The target is a DUF3576 domain-containing protein from Rhodospirillales: MKKHFSSLLAAAFLLSGCSWLSALNPWAEEKPAAETREVVPEARGVNRYLWQASLEKMSKMPLLKTDLENGTIVSDWMVVNGVPDEKFKITVRVLCPELRADGLKVNVSKMNRIGGEWVQSQPDRRLAGEIEKIILKQASVLYRRAVAAGEE

The starting nanobody, numbered sequentially along its chain: QVQLVESGGGSVQAGGSLRLSCAASGSIFSIIQMGWYRQAPGKQRELVAAIFSDGSTKYADFVKGRFTISRDNAKNTVYLQMNSLKPEDTAVYYCKALAYVRRNTGETYDYWGQGTQVTVSS

Folding the sequences together gives this model.
Amino acid sequence: MKKHFSSLLAAAFLLSGCSWLSALNPWAEEKPAAETREVVPEARGVNRYLWQASLEKMSKMPLLKTDLENGTIVSDWMVVNGVPDEKFKITVRVLCPELRADGLKVNVSKMNRIGGEWVQSQPDRRLAGEIEKIILKQASVLYRRAVAAGEE
Amino acid sequence: QVQLVESGGGSVQAGGSLRLSCAASGSIFSIIQMGWYRQAPGKQRELVAAIFSDGSTKYADFVKGRFTISRDNAKNTVYLQMNSLKPEDTAVYYCKALAYVRRNTGETYDYWGQGTQVTVSS
Repeated sequence: MKKHFSSLLAAAFLLSGCSWLSALNPWAEEKPAAETREVVPEARGVNRYLWQASLEKMSKMPLLKTDLENGTIVSDWMVVNGVPDEKFKITVRVLCPELRADGLKVNVSKMNRIGGEWVQSQPDRRLAGEIEKIILKQASVLYRRAVAAGEE
Repeated sequence: QVQLVESGGGSVQAGGSLRLSCAASGSIFSIIQMGWYRQAPGKQRELVAAIFSDGSTKYADFVKGRFTISRDNAKNTVYLQMNSLKPEDTAVYYCKALAYVRRNTGETYDYWGQGTQVTVSS
């Protein structure tokens, strides 16, 4: 009976991921469109819009690893507020240089606290796909912005 | 290059307090998050506290309100105020920062401090 909770985790992840839309905060600089860069968007096999979107959506989670060369982002275990007996770990892999739905893979691991001990459990099977859709939507936004700015 | 310099570690009796500092220096465009991790002998490194770019915080369950993470943006410094210390808090404490390498790039880097020892005697 955890399906509604898994949907709440996805919703909490979405709310946490809204930071780039609303956040002009003191730790992150505004990203002006005019700044030219030595972007390594062609890290072999990694689409830059999928990567940037993945990092943005994952940025409000404690991250263990960000590896642009291999297109991998790994979170630490995270307990969602209001659900103290469940924790989740998210891995994102960007698998393709093109902006494609099958160029992105999300894996979700879950644990439940039982008797004071954390025990591996199964997340809602749809959760990874919901996270992939959110990342793809943001990547499409970033791509369209780049086209409008003459950068594509 | 970004360097993280930790300070404030040491020995204290149970029930005491320590304040750890972590100053970030070098070519930083923006910090995505900073945090404190700890590692006791024979144990895996674990998160203690994190602070994110929007100012929100996350604490490990074992903290139970005893520690407070904060930051000073003018100094690029993150603090961990540790109160009501227990012998179980004995560990090496590491500062970690995730930051963009350059403005307007997707490239990021994980920076780790050298660690500072915290010892809590009963």

Every structure and binding effect described here is computed rather than measured.

## Step 1: positions 52 and 104

The swaps p.Phe52Leu and p.Asn104Ser bring a large predicted loss. In the parent sequence, CDR2 residue Phe52 rests against target Lys60, Met61 and Pro62, while CDR3 residue Asn104 only grazes target Val39. Both side chains shrink, but the variant has no reliable pose to show which change matters.

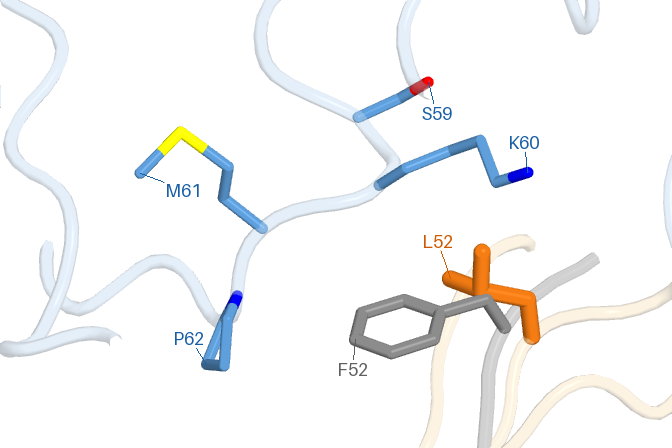
The p.Phe52Leu swap, overlaid on the parent pose by target Ser59 to Pro62, with the old side chain gray, the new one orange and target residues blue. Only one of the repeated predictions is pictured each time, with dashes for its possible hydrogen bonds; the discussion ignores those that don't recur across predictions.

## Step 2: positions 54 and 105

With p.Asp54Tyr and p.Thr105Trp, the nanobody is predicted to bind far worse. Asp54 in CDR2 forms a salt bridge with target Lys60, which neutral tyrosine cannot keep. Thr105 in CDR3 merely brushes target Glu38 and Val39, and tryptophan adds considerable bulk there. Either change could be responsible, and no dependable pose emerges.

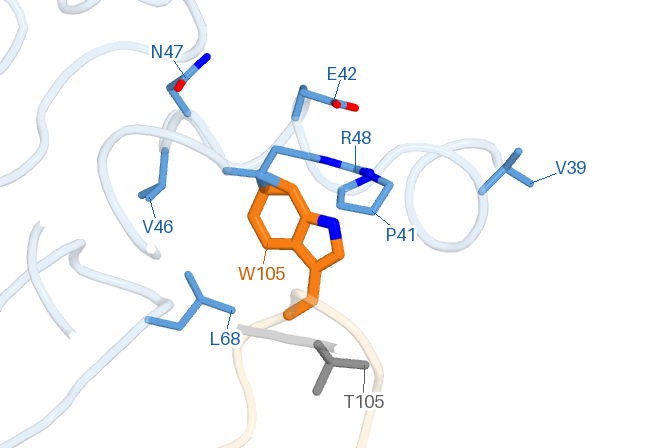
The p.Thr105Trp swap among target residues including Val39, Pro41 and Arg48.

## Step 3: positions 29 and 52

Combining p.Phe29Leu with p.Phe52Leu yields a large predicted gain, and this variant becomes the parent sequence. Position 29 in CDR1 has no lasting target contact before or after. Leu52 keeps phenylalanine's partners, target Lys60, Met61 and Pro62. The pose shifts, bringing binder Ala50 and Lys58 against Pro62, while Lys58 gives up its hydrogen bond to the target Val79 backbone.

Leucine may fit this surface more snugly than a flat ring. Yet the same swap appears in step 1, so its value seems to depend on the accompanying change.

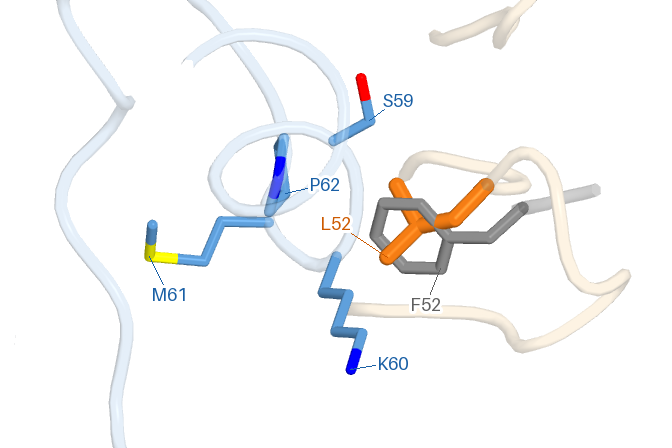
The p.Phe52Leu swap beside target Ser59, Lys60, Met61 and Pro62.

## Step 4: positions 104 and 110

For p.Asn104Glu with p.Asp110Tyr, the predicted effect is strongly negative. In the parent sequence, Asn104 now hydrogen-bonds through its backbone to target Gln52, and Asp110 skims target Leu64, Lys65 and Thr66. Adding a negative charge at one CDR3 position and removing it at another might unsettle the loop, but the pose is too uncertain to tell.

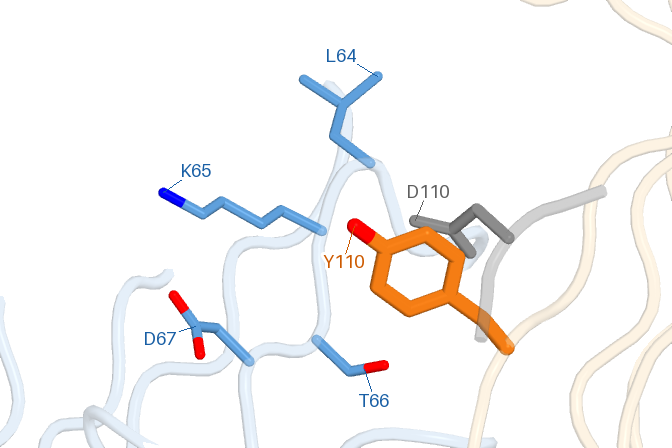
The p.Asp110Tyr swap near target Leu64, Lys65, Thr66 and Asp67.

## Step 5: positions 58 and 104

The pair p.Lys58Asp and p.Asn104Arg gives a predicted gain, and both swaps are carried forward. Asp58 in CDR2 lies against target Pro62 and Met78, as lysine did. Arg104 retains the backbone bond to target Gln52, although it sits close to the like-charged target Arg48.

Elsewhere, binder Leu52 reaches Met78, and binder Ser53 gains hydrogen bonds to the target Ser59 backbone. Binder Leu47 leaves target Asp76, and Ala50 leaves Pro62. A closer seating of CDR2 may explain the result, but neither swap can be credited alone.

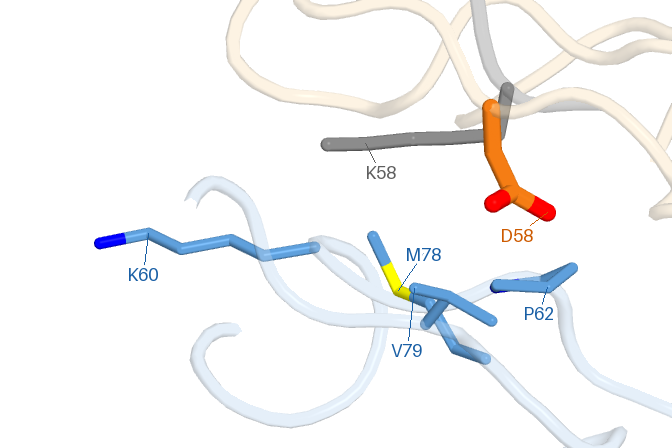
The p.Lys58Asp swap with target Lys60, Pro62, Met78 and Val79.

## Step 6: positions 52 and 106

A large predicted loss follows p.Leu52Pro and p.Gly106Leu. Leu52 covers target Lys60, Met61, Pro62 and Met78, whereas proline holds no stable contact. In CDR3, Gly106's backbone bond to target Trp51 gives way to leucine leaning on target Pro41. The pose moves, and binder Ser53 loses its bonds to Ser59. Proline restricts a backbone and glycine frees one, so both loops may be distorted.

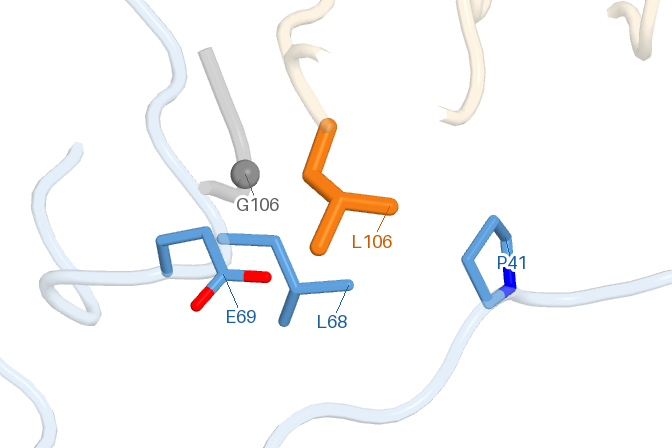
The p.Gly106Leu swap near target Pro41, Leu68 and Glu69, with the old binder overlaid on the new pose.

## Step 7: positions 58 and 108

The variant with p.Asp58Leu and p.Thr108Ser is predicted to bind much worse. Leu58 still meets target Pro62 and Met78. Ser108 in CDR3 keeps threonine's hydrogen bond to target Thr66 and adds bonds to its backbone. However, the pose shifts, costing binder Ser53 some of its bonding to Ser59 and framework Asp61 its salt bridge with target Arg113. These distant losses apparently outweigh the local additions.

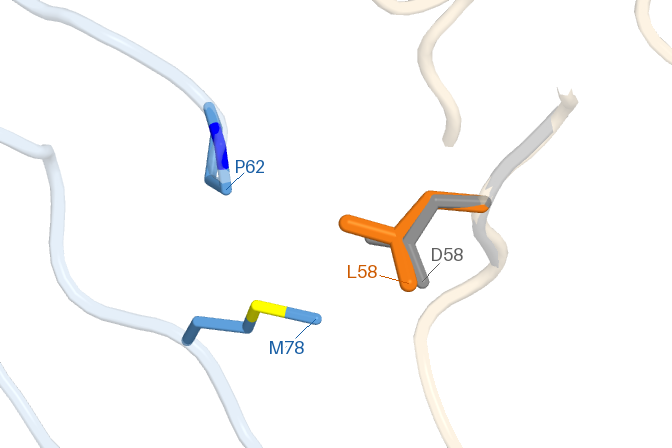
The p.Asp58Leu swap by target Pro62 and Met78, with the old binder overlaid on the new pose.

## Step 8: positions 58 and 100

The predicted effect of p.Asp58His and p.Tyr100Val is negative. His58 keeps target Pro62 but loses Met78. In CDR3, Tyr100 lies on target Leu55, which the shorter valine hardly reaches. In the altered pose, binder Leu52 also leaves Met78 and Leu98 leaves Thr66. New contacts, including binder Ile32 with target Leu24 and Thr108 with Leu55, seem not to compensate.

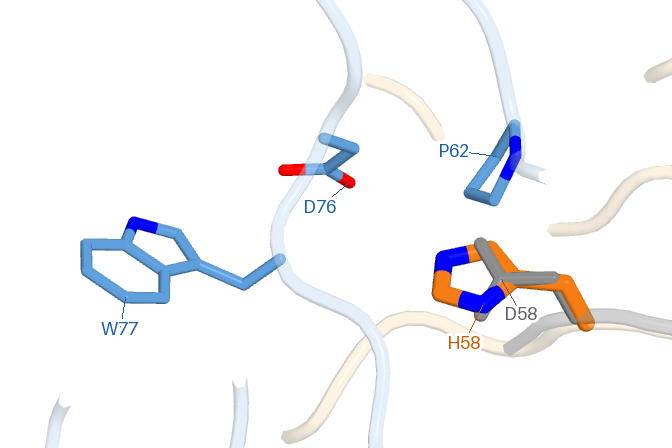
The p.Asp58His swap near target Pro62, Asp76 and Trp77, with the old binder overlaid on the new pose.

## Step 9: positions 52 and 53

Introducing p.Leu52Trp and p.Ser53Gly causes a large predicted loss. These neighbors normally hold the target's Ser59 to Pro62 stretch, Leu52 by packing and Ser53 by hydrogen bonding. Tryptophan may be too large, while glycine removes a hydroxyl and loosens the backbone. Without a trustworthy pose, both explanations remain inferences.

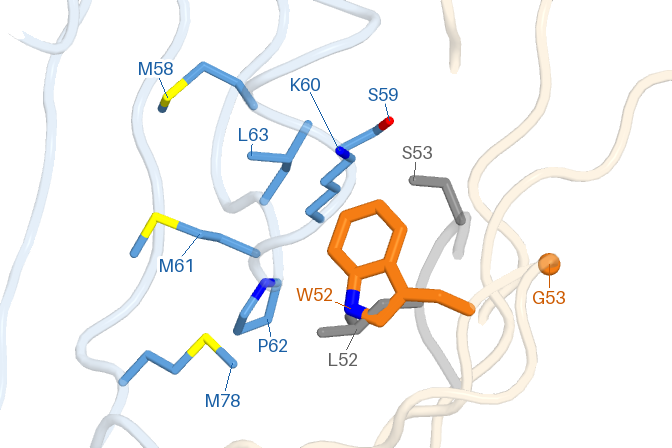
The p.Leu52Trp and p.Ser53Gly swaps, overlaid on the parent pose by target Met58 to Leu63 and Met78.

## Step 10: positions 54 and 110

With the conservative swaps p.Asp54Glu and p.Asp110Asn, the design is predicted to bind worse. Asp54 now simply rests against target Lys60, and the longer glutamate adds a salt bridge. Position 110 stays at the margin, near target Leu64. Binder Thr108 gains contact with Leu55, but Ser53 loses a hydrogen bond to Ser59. The contacts do not clearly explain the result, and a new salt bridge is evidently no guarantee.

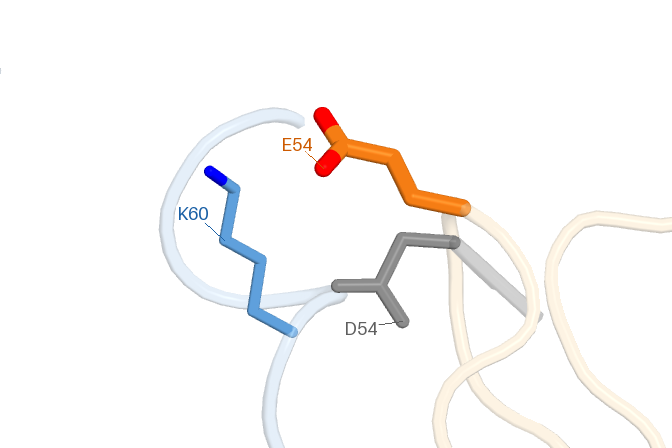
The p.Asp54Glu swap beside target Lys60.

## Step 11: positions 104 and 105

Trimming CDR3 with p.Arg104Gly and p.Thr105Ala has a strongly negative predicted effect. The backbone bond from position 104 to target Gln52 disappears, as do Thr105's light contacts with Trp51, Gln52 and Leu68. The binder repositions, pulling Asp54 off Lys60 and Asp58 off Pro62 and Met78. Although Arg104 bonds through its backbone, its side chain may help hold the loop in shape.

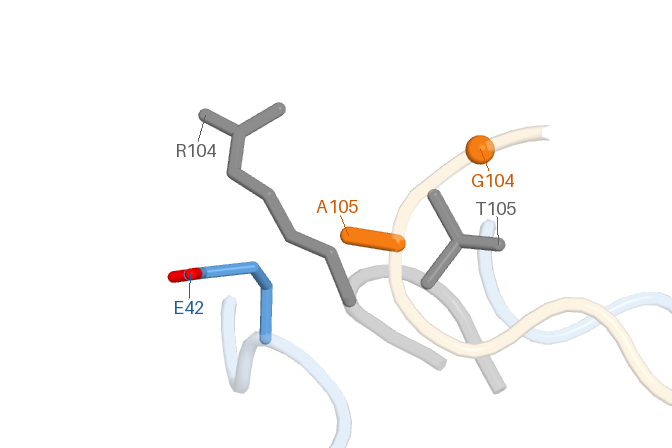
The p.Arg104Gly and p.Thr105Ala swaps near target Glu42, with the old binder overlaid on the new pose.

## Step 12: positions 32 and 103

Together, p.Ile32Leu and p.Arg103Ile produce a predicted loss. Ile32 in CDR1 only brushes target Leu55 and Ser59, while leucine settles against Leu55. Position 103 in CDR3 grazes target Gln52 with either side chain. Binder Leu98 loses its contact with Thr66, which may contribute, but these small changes offer no clear explanation.

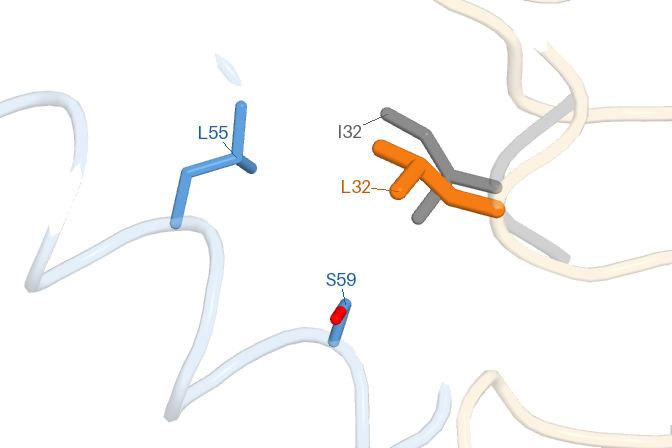
The p.Ile32Leu swap next to target Leu55 and Ser59.

## Step 13: positions 52 and 106

The reversion p.Leu52Phe, paired with p.Gly106Arg, is predicted to bind far worse. Phe52 meets target Lys60, Met61 and Pro62 but misses Met78. Arg106 trades glycine's backbone bond to Trp51 for a salt bridge with target Glu29. As the pose changes, binder Gln33 gains packing against Pro62 and Leu63, while Ser53 loses its bonds to Ser59. The resemblance to step 6 suggests that Leu52, Gly106 or both support that bonding.

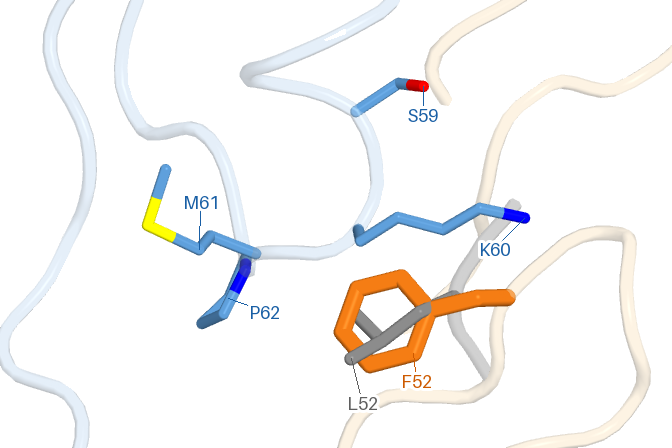
The p.Leu52Phe swap by target Ser59 to Pro62, with the old binder overlaid on the new pose.

## Step 14: positions 100 and 110

A large predicted loss accompanies p.Tyr100Phe and p.Asp110Ala. Phenylalanine preserves the ring that covers target Leu55, and Asp110 scarcely reaches target Leu64, so the parent's contacts explain little. The variant has no reliable pose. The missing hydroxyl or carboxylate might matter to the structure of CDR3 itself.

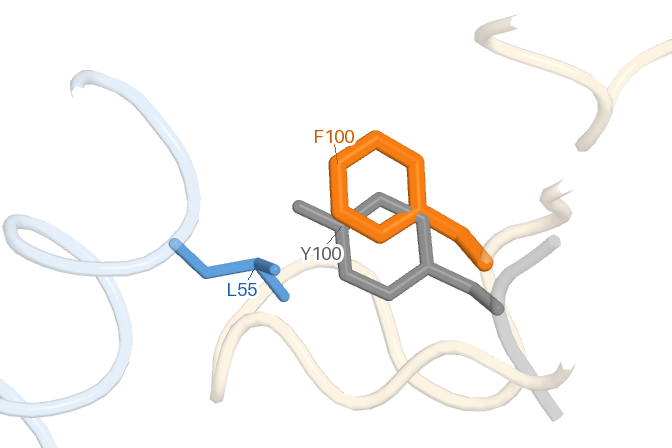
The p.Tyr100Phe swap, overlaid on the parent pose beside target Leu55.

## Step 15: positions 104 and 108

For p.Arg104Thr with p.Thr108Leu, the predicted effect is strongly negative. Threonine removes the like charge near target Arg48, but also replaces the residue whose backbone bonds to Gln52. Leucine lacks the hydroxyl that Thr108 can offer target Thr66. No convincing pose remains to separate these effects.

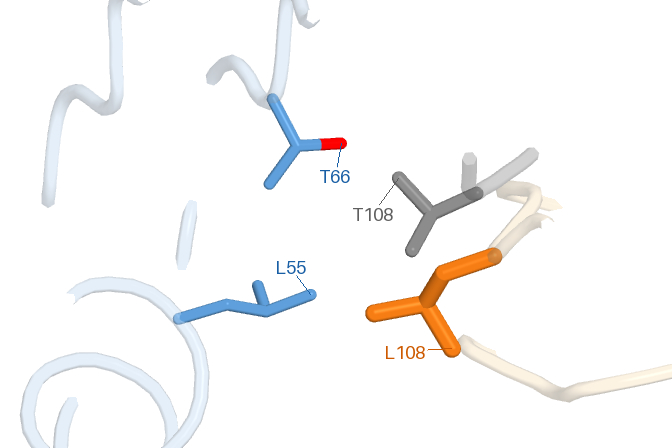
The p.Thr108Leu swap, overlaid on the parent pose near target Leu55 and Thr66.

## What the target wants from a binder

The best design comes from step 5 and carries p.Phe29Leu, p.Phe52Leu, p.Lys58Asp and p.Asn104Arg. Its interface is modelled with confidence, and it is predicted to bind far better than the starting nanobody.

Its sequence is: QVQLVESGGGSVQAGGSLRLSCAASGSILSIIQMGWYRQAPGKQRELVAAILSDGSTDYADFVKGRFTISRDNAKNTVYLQMNSLKPEDTAVYYCKALAYVRRRTGETYDYWGQGTQVTVSS

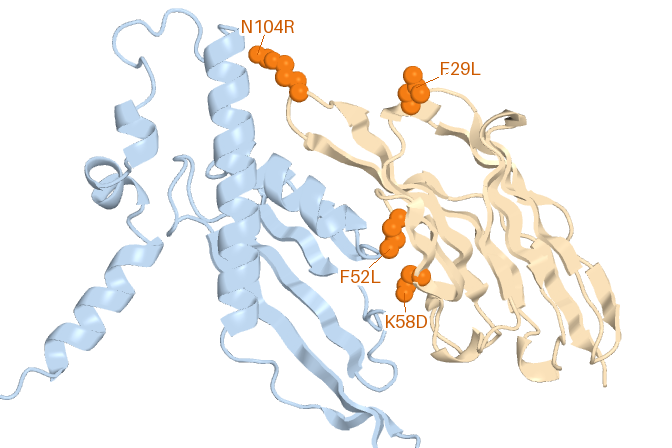
The final complex, with the target pale blue, the binder pale orange and side chains that differ from the start as orange spheres.

The predictions favor a close fit around target Ser59 to Leu63, where a helix runs into a loop. In CDR2, that means a medium-sized aliphatic side chain at 52, a small hydroxyl at 53, and short acidic residues at 54 and 58. Binder Gln33 and Lys96 supply polar groups for the target backbone. From the framework, Leu47 covers Pro62 and Asp61 pairs with Arg113.

In CDR3, the predictions favor hydrophobic Leu98 against target Leu63 and Thr66, tyrosine at 100 over Leu55, and threonine at 108 for bonding to Thr66. Arg104 and Gly106 hold Gln52 and Trp51 through their backbones, while Glu107 rests on Leu68.

Because the swaps come in pairs, these preferences are inferences. The predictions argue against proline or aromatic rings at 52, bulk at 106, and replacing Asp110 despite its faint contact. They also disfavor extra salt bridges or hydrogen bonds that come at the expense of Ser53's hold on target Ser59.